The binder covers a patch of helices, loops and short stretches of strand on 2-dehydro-3-deoxyphosphogluconate aldolase from Chloracidobacterium, where hydrophobic side chains lie among charged ones. Every structure and outcome here is a model's prediction, not a laboratory measurement.

Target sequence: MSADDLLQRFFTRRLIASLRSASAEIAVQSARILIESGIRIIEVPHATPGAMRVIGDIRHQFGDDVAIGIGDAPTIEAVDRAIKANAQFATLAYDNARVVDFCRKRHLLAIPAGATPREVALLAERGASLVRVFPVAAFGGAVYLGHLRRALPNVHLLAAGGINLADVADYFRAGASVVAVGSGLFPSLADGRPDFAALADRARQLLATPIPPLA

Starting nanobody, numbered sequentially along its chain: EVQLVESGGGLVQPGGSLRLSCAASGFTIKFFSMSWVRQAPGKGLEWIGRIVPIGTTSYNPSLKSLVTISRDNSKNTLYLQMNSLRAEDTATYYCAKEGVTFIGDGGSISGMDYWGQGTTVTVSS

Folding the sequences together gives this model.
Amino acid sequence: MSADDLLQRFFTRRLIASLRSASAEIAVQSARILIESGIRIIEVPHATPGAMRVIGDIRHQFGDDVAIGIGDAPTIEAVDRAIKANAQFATLAYDNARVVDFCRKRHLLAIPAGATPREVALLAERGASLVRVFPVAAFGGAVYLGHLRRALPNVHLLAAGGINLADVADYFRAGASVVAVGSGLFPSLADGRPDFAALADRARQLLATPIPPLA
Amino acid sequence: EVQLVESGGGLVQPGGSLRLSCAASGFTIKFFSMSWVRQAPGKGLEWIGRIVPIGTTSYNPSLKSLVTISRDNSKNTLYLQMNSLRAEDTATYYCAKEGVTFIGDGGSISGMDYWGQGTTVTVSS
Repeated sequence: MSADDLLQRFFTRRLIASLRSASAEIAVQSARILIESGIRIIEVPHATPGAMRVIGDIRHQFGDDVAIGIGDAPTIEAVDRAIKANAQFATLAYDNARVVDFCRKRHLLAIPAGATPREVALLAERGASLVRVFPVAAFGGAVYLGHLRRALPNVHLLAAGGINLADVADYFRAGASVVAVGSGLFPSLADGRPDFAALADRARQLLATPIPPLA
Repeated sequence: EVQLVESGGGLVQPGGSLRLSCAASGFTIKFFSMSWVRQAPGKGLEWIGRIVPIGTTSYNPSLKSLVTISRDNSKNTLYLQMNSLRAEDTATYYCAKEGVTFIGDGGSISGMDYWGQGTTVTVSS
């Protein structure tokens, strides 16, 4: 699947699950549950234990039915390892020009991040089709995203960082093109173990979010 | 399937104006950077300008005063307005889609992954 096809999938599916796991085994199980619940775009944070194995295992099992990428990719080396594990995209924590240029040379979709109007505008002016706003909750959440959209009315934004499941609809109403949810999907049992049944329920709740047509 | 179909070319007198269109299908034009490129007979490709997803345009400095790029997202169509045409503007004009992985200042032909077949503009008395 080309980077262009993948971008169009982002604009069709509108929702990303960002894995939160203490082990590769839990990450793979979590991803299977999310995919079986209907999630079609998964981000594996770089810091996930065994992240490249997780990416490779899910890519092997599901092929192009699901889009798998590395999240918060910090370096060219991390992206290169992710490409070798068959990752299809990379999200970045900021505008890391060296990582973006490496992704371009390897034909990998890169989604760089900005937090402020200037950072977002600079990426958009250089032709970024989708700009990650990260960490959006720390900057004021959906209200902040609405201010960004009013300042930059034609930019397509991926809202990410600290988003609660209950707030996802507000981000879309504020003008987000895509919303990523991490910890808000991953409940724990009282003893700290992952609650996989609750994960499946939260995935279905996320997928039921009313999403207005893309602007 | 991605398709780009240019139209609006033809014969025009020196000093005249012409508006080219590029109808896009198989993708949504507003999500991608789009460029116009031309090739005069026997010459190489010359980048004219681009429009990025947020709508900002940029141009080859040597052509900036003569051309304007616009789009109509509701019609999925890109436009090139050319004014004060000269004999040296005789060329085949191509619409091109830039790949989503290209994030840069423009002017690079290597960032373009799909091209139309072109429309020919002849500037002659």

CDR1 lies against the target's first helix and its C-terminal end. CDR2 covers the region around target Gly127 and Asn154, while CDR3 reaches from target Asp4 to Arg104 and Arg126. Each design makes substitutions in the parent, the best binder so far.

We begin with tyrosine in place of Phe31, a CDR1 residue that rests against target Phe11, His156 and Leu214. The variant is predicted to engage the target about as strongly as the parent, which stays. Tyrosine loses His156 but keeps the other two partners and a backbone hydrogen bond to target Ser129, so either ring seems to serve.

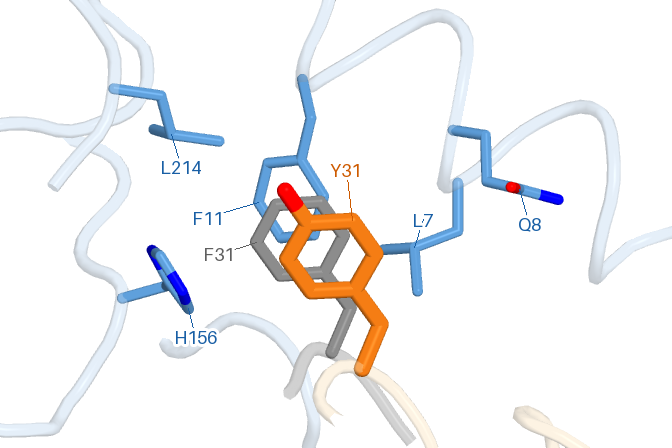
Tyrosine (orange) in place of Phe31 (gray), with target Phe11, His156 and Leu214 in blue. Here and below, any dashes link polar atoms that lie close in one sampled model; a bond that most other predictions lack is treated as absent in the text.

Next comes aspartate in place of Ser108, a CDR3 residue with no lasting target contact. Predicted engagement intensifies, and this design becomes the parent. Aspartate finds no stable partner either, so contacts do not explain the gain, though longer-range attraction to target Arg104 is possible.

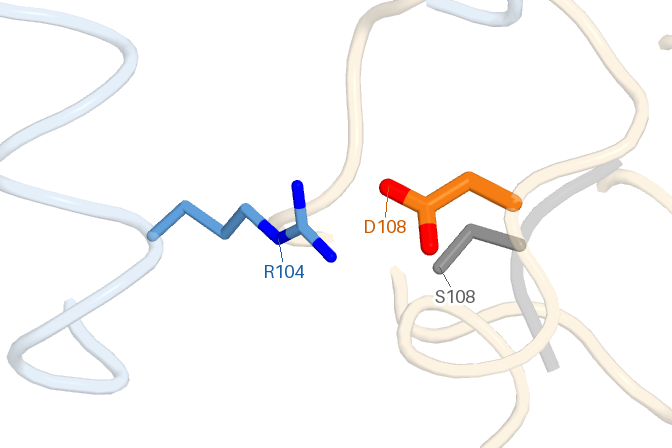
Aspartate in place of Ser108, with target Arg104.

In CDR2, consider tyrosine in place of Ile54, which touches target Ala124, Asn154 and Val155. The modelled complex is looser, and isoleucine stays. Tyrosine keeps those neighbors and adds target Glu125 and Leu152. Touching more need not mean fitting better: the ring may be too bulky here.

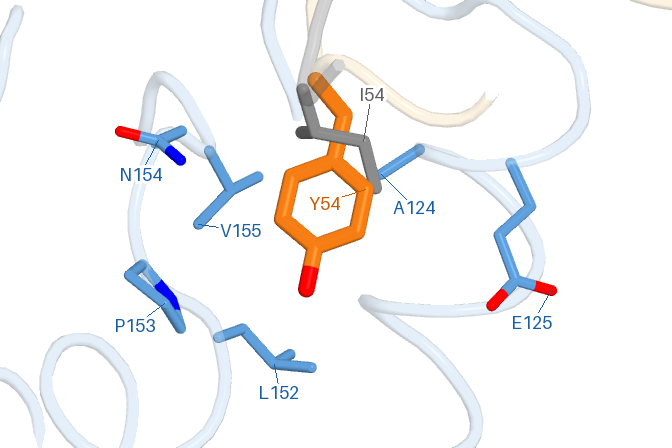
Tyrosine in place of Ile54, with target Ala124, Glu125, Leu152, Asn154 and Val155.

Another design combines threonine in place of Ser33 in CDR1 with threonine in place of Asp108 and aspartate in place of Ser110 in CDR3. Ser33 grazes target Gly127, Ser110 grazes target Arg104, and Asp108 has no regular partner. The variant is predicted to bind less strongly and is set aside. Position 110 loses its faint contact, although new ones form elsewhere, with target Gln8 and Glu125. Removing the helpful Asp108 may contribute, but the effects cannot be separated.

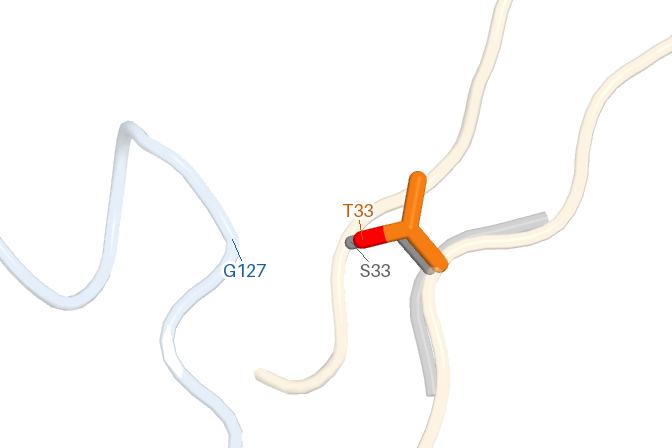
Threonine in place of Ser33, with target Gly127.

Now take isoleucine in place of Thr101, a CDR3 residue nestled against target Arg104, His107 and Leu108. Predicted engagement fades sharply, so threonine stays. Isoleucine retains only His107, suggesting that a larger side chain without a hydroxyl cannot settle into the same space.

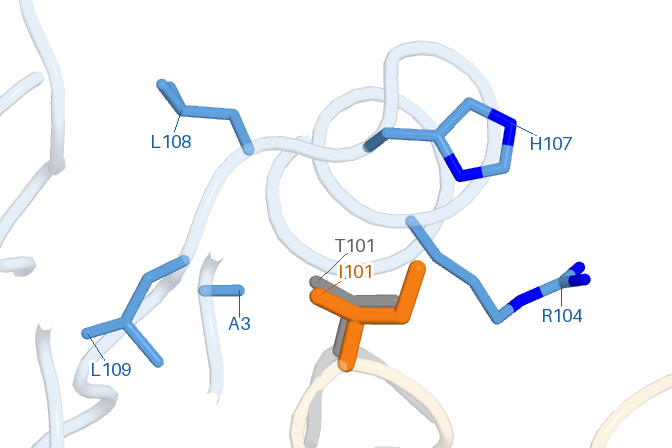
Isoleucine in place of Thr101, with target Arg104, His107 and Leu108.

The next design alters every CDR, with tyrosine in place of Phe27, leucine in place of Val52 and glycine in place of Ser110. Val52 sits against target Gly127, while Phe27 and Ser110 skim target Gln8 and Arg104, respectively. The computed complex is looser, and the parent stands. Leucine meets target Glu125 instead of Gly127, and binder Phe102 and Ile103 lose some packing. Leucine's size or glycine's flexibility could be unsettling CDR3.

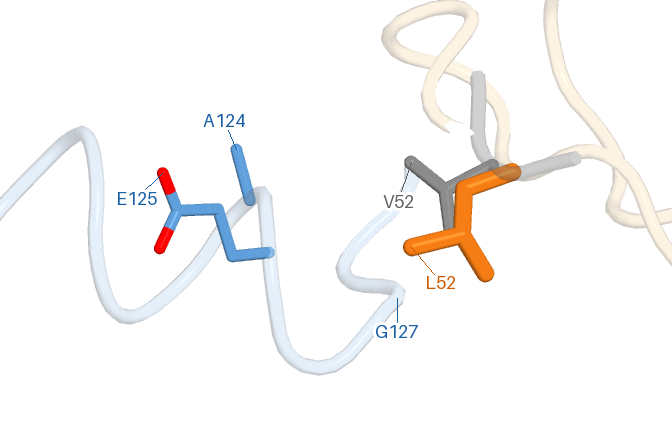
Leucine in place of Val52, with target Ala124, Glu125 and Gly127.

Consider tryptophan in place of Gly104, a CDR3 residue whose backbone hydrogen-bonds to that of target Arg126. This variant is expected to engage far less strongly and is dropped. The hydrogen bond survives, and contacts elsewhere shift too little to explain the loss. Perhaps the loop needs a backbone shape that glycine adopts more easily.

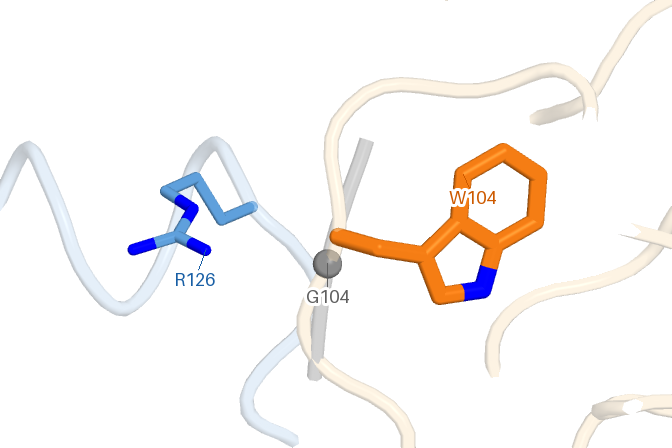
Tryptophan in place of Gly104, with target Arg126.

Next are aspartate in place of Val52, alanine in place of Ile54 and alanine in place of Phe102. The two CDR2 residues cover target Gly127, Ala124, Asn154 and Val155, and Phe102 in CDR3 leans on target Arg104. Modelled engagement falls steeply, leaving the parent in place. Ala54 holds only Asn154, the other two make glancing contacts, and binder Ile103 leaves target Val100 and Pro112. Lost hydrophobic packing is a plausible shared cause.

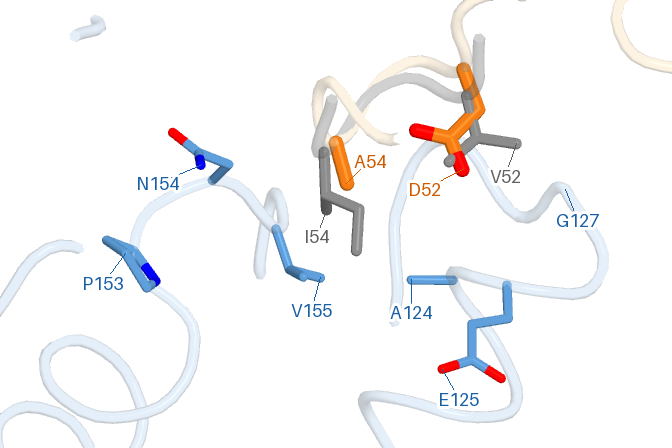
Alanine in place of Ile54 and aspartate in place of Val52, with target Ala124, Gly127 and Asn154.

What about aspartate in place of Phe102, the ring lying against target Arg104? The predicted complex is looser, and phenylalanine stays. Aspartate only brushes target Arg104 and Arg126, forming no salt bridge, and binder Thr101 also loses Arg104. A broad aromatic face apparently suits this arginine better than an opposite charge at this position.

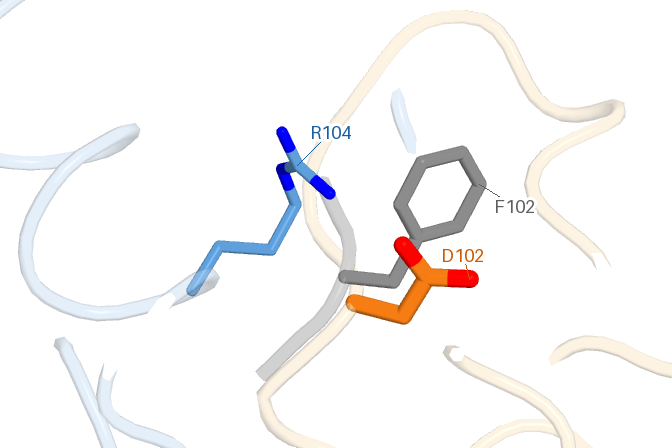
Aspartate in place of Phe102, with target Arg104.

Back in CDR2, we have histidine in place of Arg50, which lightly touches target Glu125, Arg126 and Gly127. The variant is predicted to bind far less strongly, so arginine stays. Histidine makes no persistent contact. Arginine's reach and positive charge near Glu125 may matter more than its slight contacts suggest.

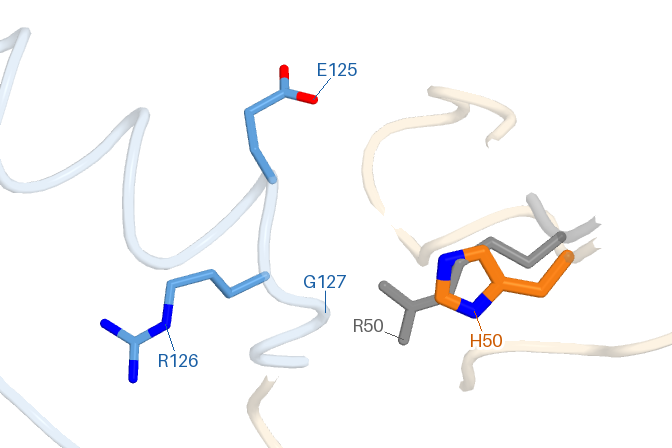
Histidine in place of Arg50, with target Glu125, Arg126 and Gly127.

Now comes proline in place of the binder's Val100, a CDR3 residue that contacts target Ala3, Asp4, Leu7 and Leu109 and makes a backbone hydrogen bond to Asp4. Computed engagement intensifies, giving a new parent. Proline gives up that bond and Leu7, but binder Thr28 and Phe32 gain target Gln8, and binder Thr101 reaches the target's own Val100. The rigid ring may hold the loop in a favorable shape.

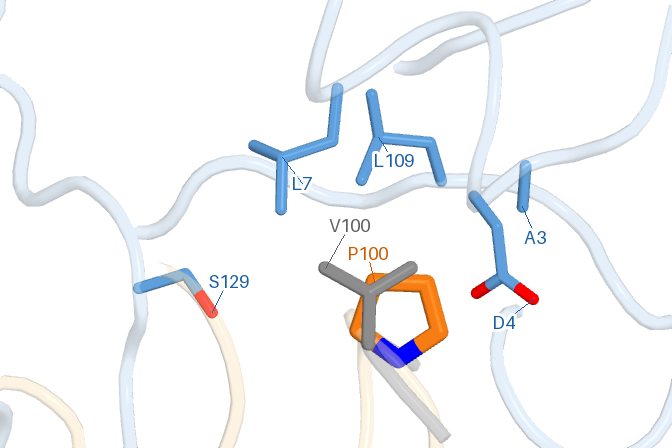
Proline in place of Val100, with target Ala3, Asp4, Leu7 and Leu109.

In CDR1, take threonine in place of Phe32, which lies on target Asp4, Leu7 and Gln8. The modelled complex is about as tight as before, and the parent is kept. Threonine loses those contacts, while binder Ile54 gains a backbone hydrogen bond to target Asn154. Either the ring contributes little or the adjustment may compensate.

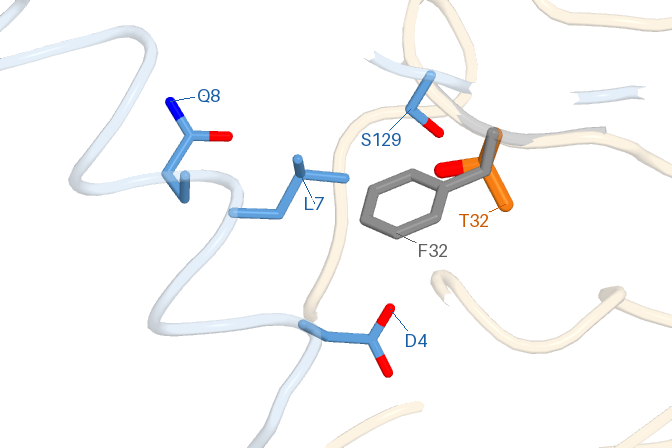
Threonine in place of Phe32, with target Asp4, Leu7 and Gln8.

Next is glycine in place of Arg50, the CDR2 residue skimming target Glu125, Arg126 and Gly127. The variant is expected to engage far less strongly and is discarded. Glycine has no stable contact, and binder Thr101, Phe102 and Ile103 each lose some packing. Together with the histidine result, this suggests that arginine supplies useful charge and may also support CDR3.

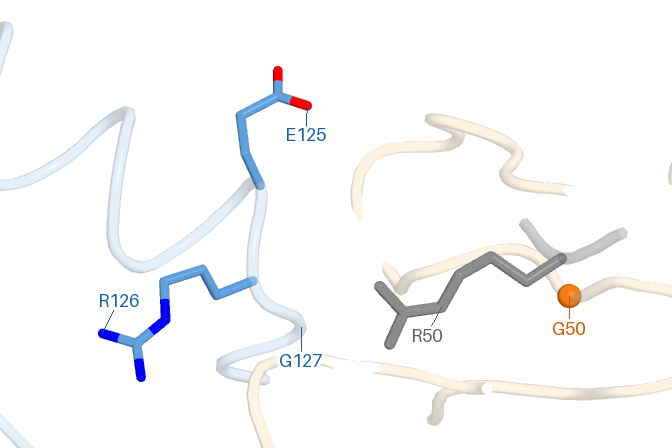
Glycine in place of Arg50, with target Glu125, Arg126 and Gly127.

Another design carries asparagine in place of Phe32, threonine in place of Ile54 and arginine in place of Lys97. Phe32 rests on the target's first helix, Ile54 touches target Ala124, Glu125, Asn154 and Val155, and Lys97 in CDR3 forms a salt bridge with target Asp4. Predicted engagement fades greatly, and the parent remains. Arginine preserves the bridge, but Asn32 loses contact and Thr54 keeps only Val155. Thinner packing at several sites may add up, though no single substitution can be blamed.

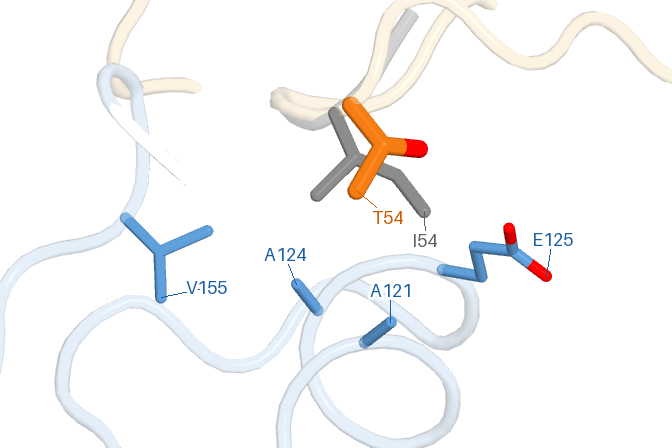
Threonine in place of Ile54, with the parent overlaid on the new pose beside target Ala124, Glu125 and Val155.

Threonine in place of Ser33, threonine in place of Asp108 and aspartate in place of Ser110 now return on the proline-bearing parent. Ser33 still grazes target Gly127 and Asp108 remains unpaired, but Ser110 makes a backbone hydrogen bond to target Arg104. The computed complex is looser, so none is kept. Asp110 only brushes Arg104, and losing either that bond or Asp108 could be responsible.

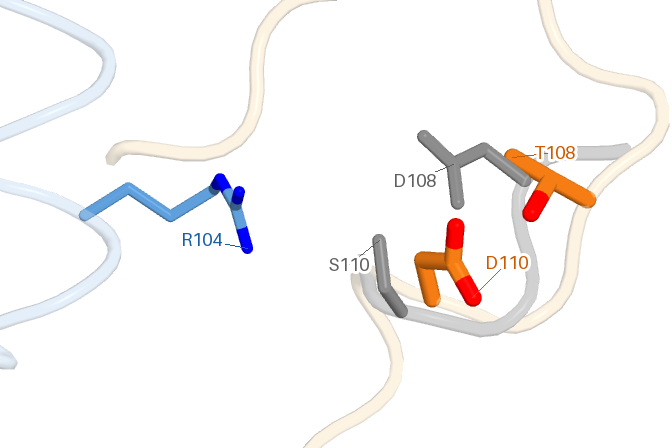
Aspartate in place of Ser110 and threonine in place of Asp108, with target Arg104.

Now consider arginine in place of Lys30 in CDR1, serine in place of Ile54 in CDR2 and arginine in place of Tyr114 in CDR3. Lys30 and Tyr114 just reach target Ala215 and Asp4, respectively, while Ile54 lies against target Ala124, Glu125, Asn154 and Val155. The variant is predicted to engage more strongly, and all three are kept. Arg30 hydrogen-bonds to the Ala215 backbone, Ser54 retains only Asn154, Arg114 has no settled partner, and binder Thr56 lets go of target Glu125. The new bond or added positive charge near Asp4 might help, but neither is tested alone.

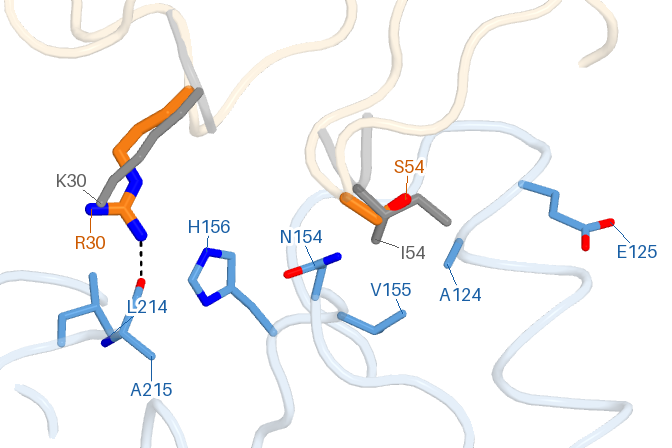
Serine in place of Ile54 and arginine in place of Lys30, with target Glu125, Asn154 and Ala215.

This design is the best overall. It carries Arg30, Ser54, Pro100, Asp108 and Arg114, has a confidently modelled interface, and is predicted to bind far better than the starting nanobody.

Final sequence: EVQLVESGGGLVQPGGSLRLSCAASGFTIRFFSMSWVRQAPGKGLEWIGRIVPSGTTSYNPSLKSLVTISRDNSKNTLYLQMNSLRAEDTATYYCAKEGPTFIGDGGDISGMDRWGQGTTVTVSS

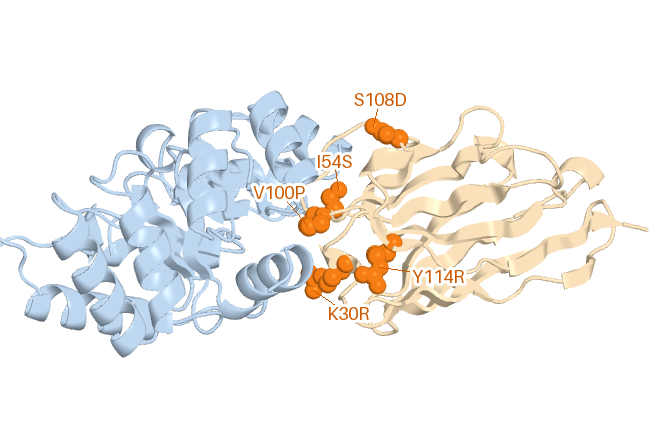
The final complex, with the target in pale blue, the binder in pale orange and the substituted side chains as orange spheres.

The predictions favor a binder with a closely fitted CDR3: rigid proline at 100 against the target's first helix, small polar threonine at 101, an aromatic ring at 102 on target Arg104, and glycine at 104 beside target Arg126. In the final model, Thr101 hydrogen-bonds to the backbone of target Leu108 and Ala110, Ile103 supplies hydrophobic packing, and binder Lys97 and Asp105 form salt bridges with target Asp4 and Arg126. Aspartate is favored at binder position 108 even without a direct partner.

Elsewhere in the binder, the predictions favor the long, positive Arg50 and accept either phenylalanine or tyrosine at 31. Compact valine at 52 is the safer choice, although its replacements appear only in combinations. Likewise, Arg30, Ser54 and Arg114 are supported only as a set. The models argue against shortening Arg50, enlarging Thr101 or Gly104, placing a bulky ring at 54, or trading Phe102 for a negative charge.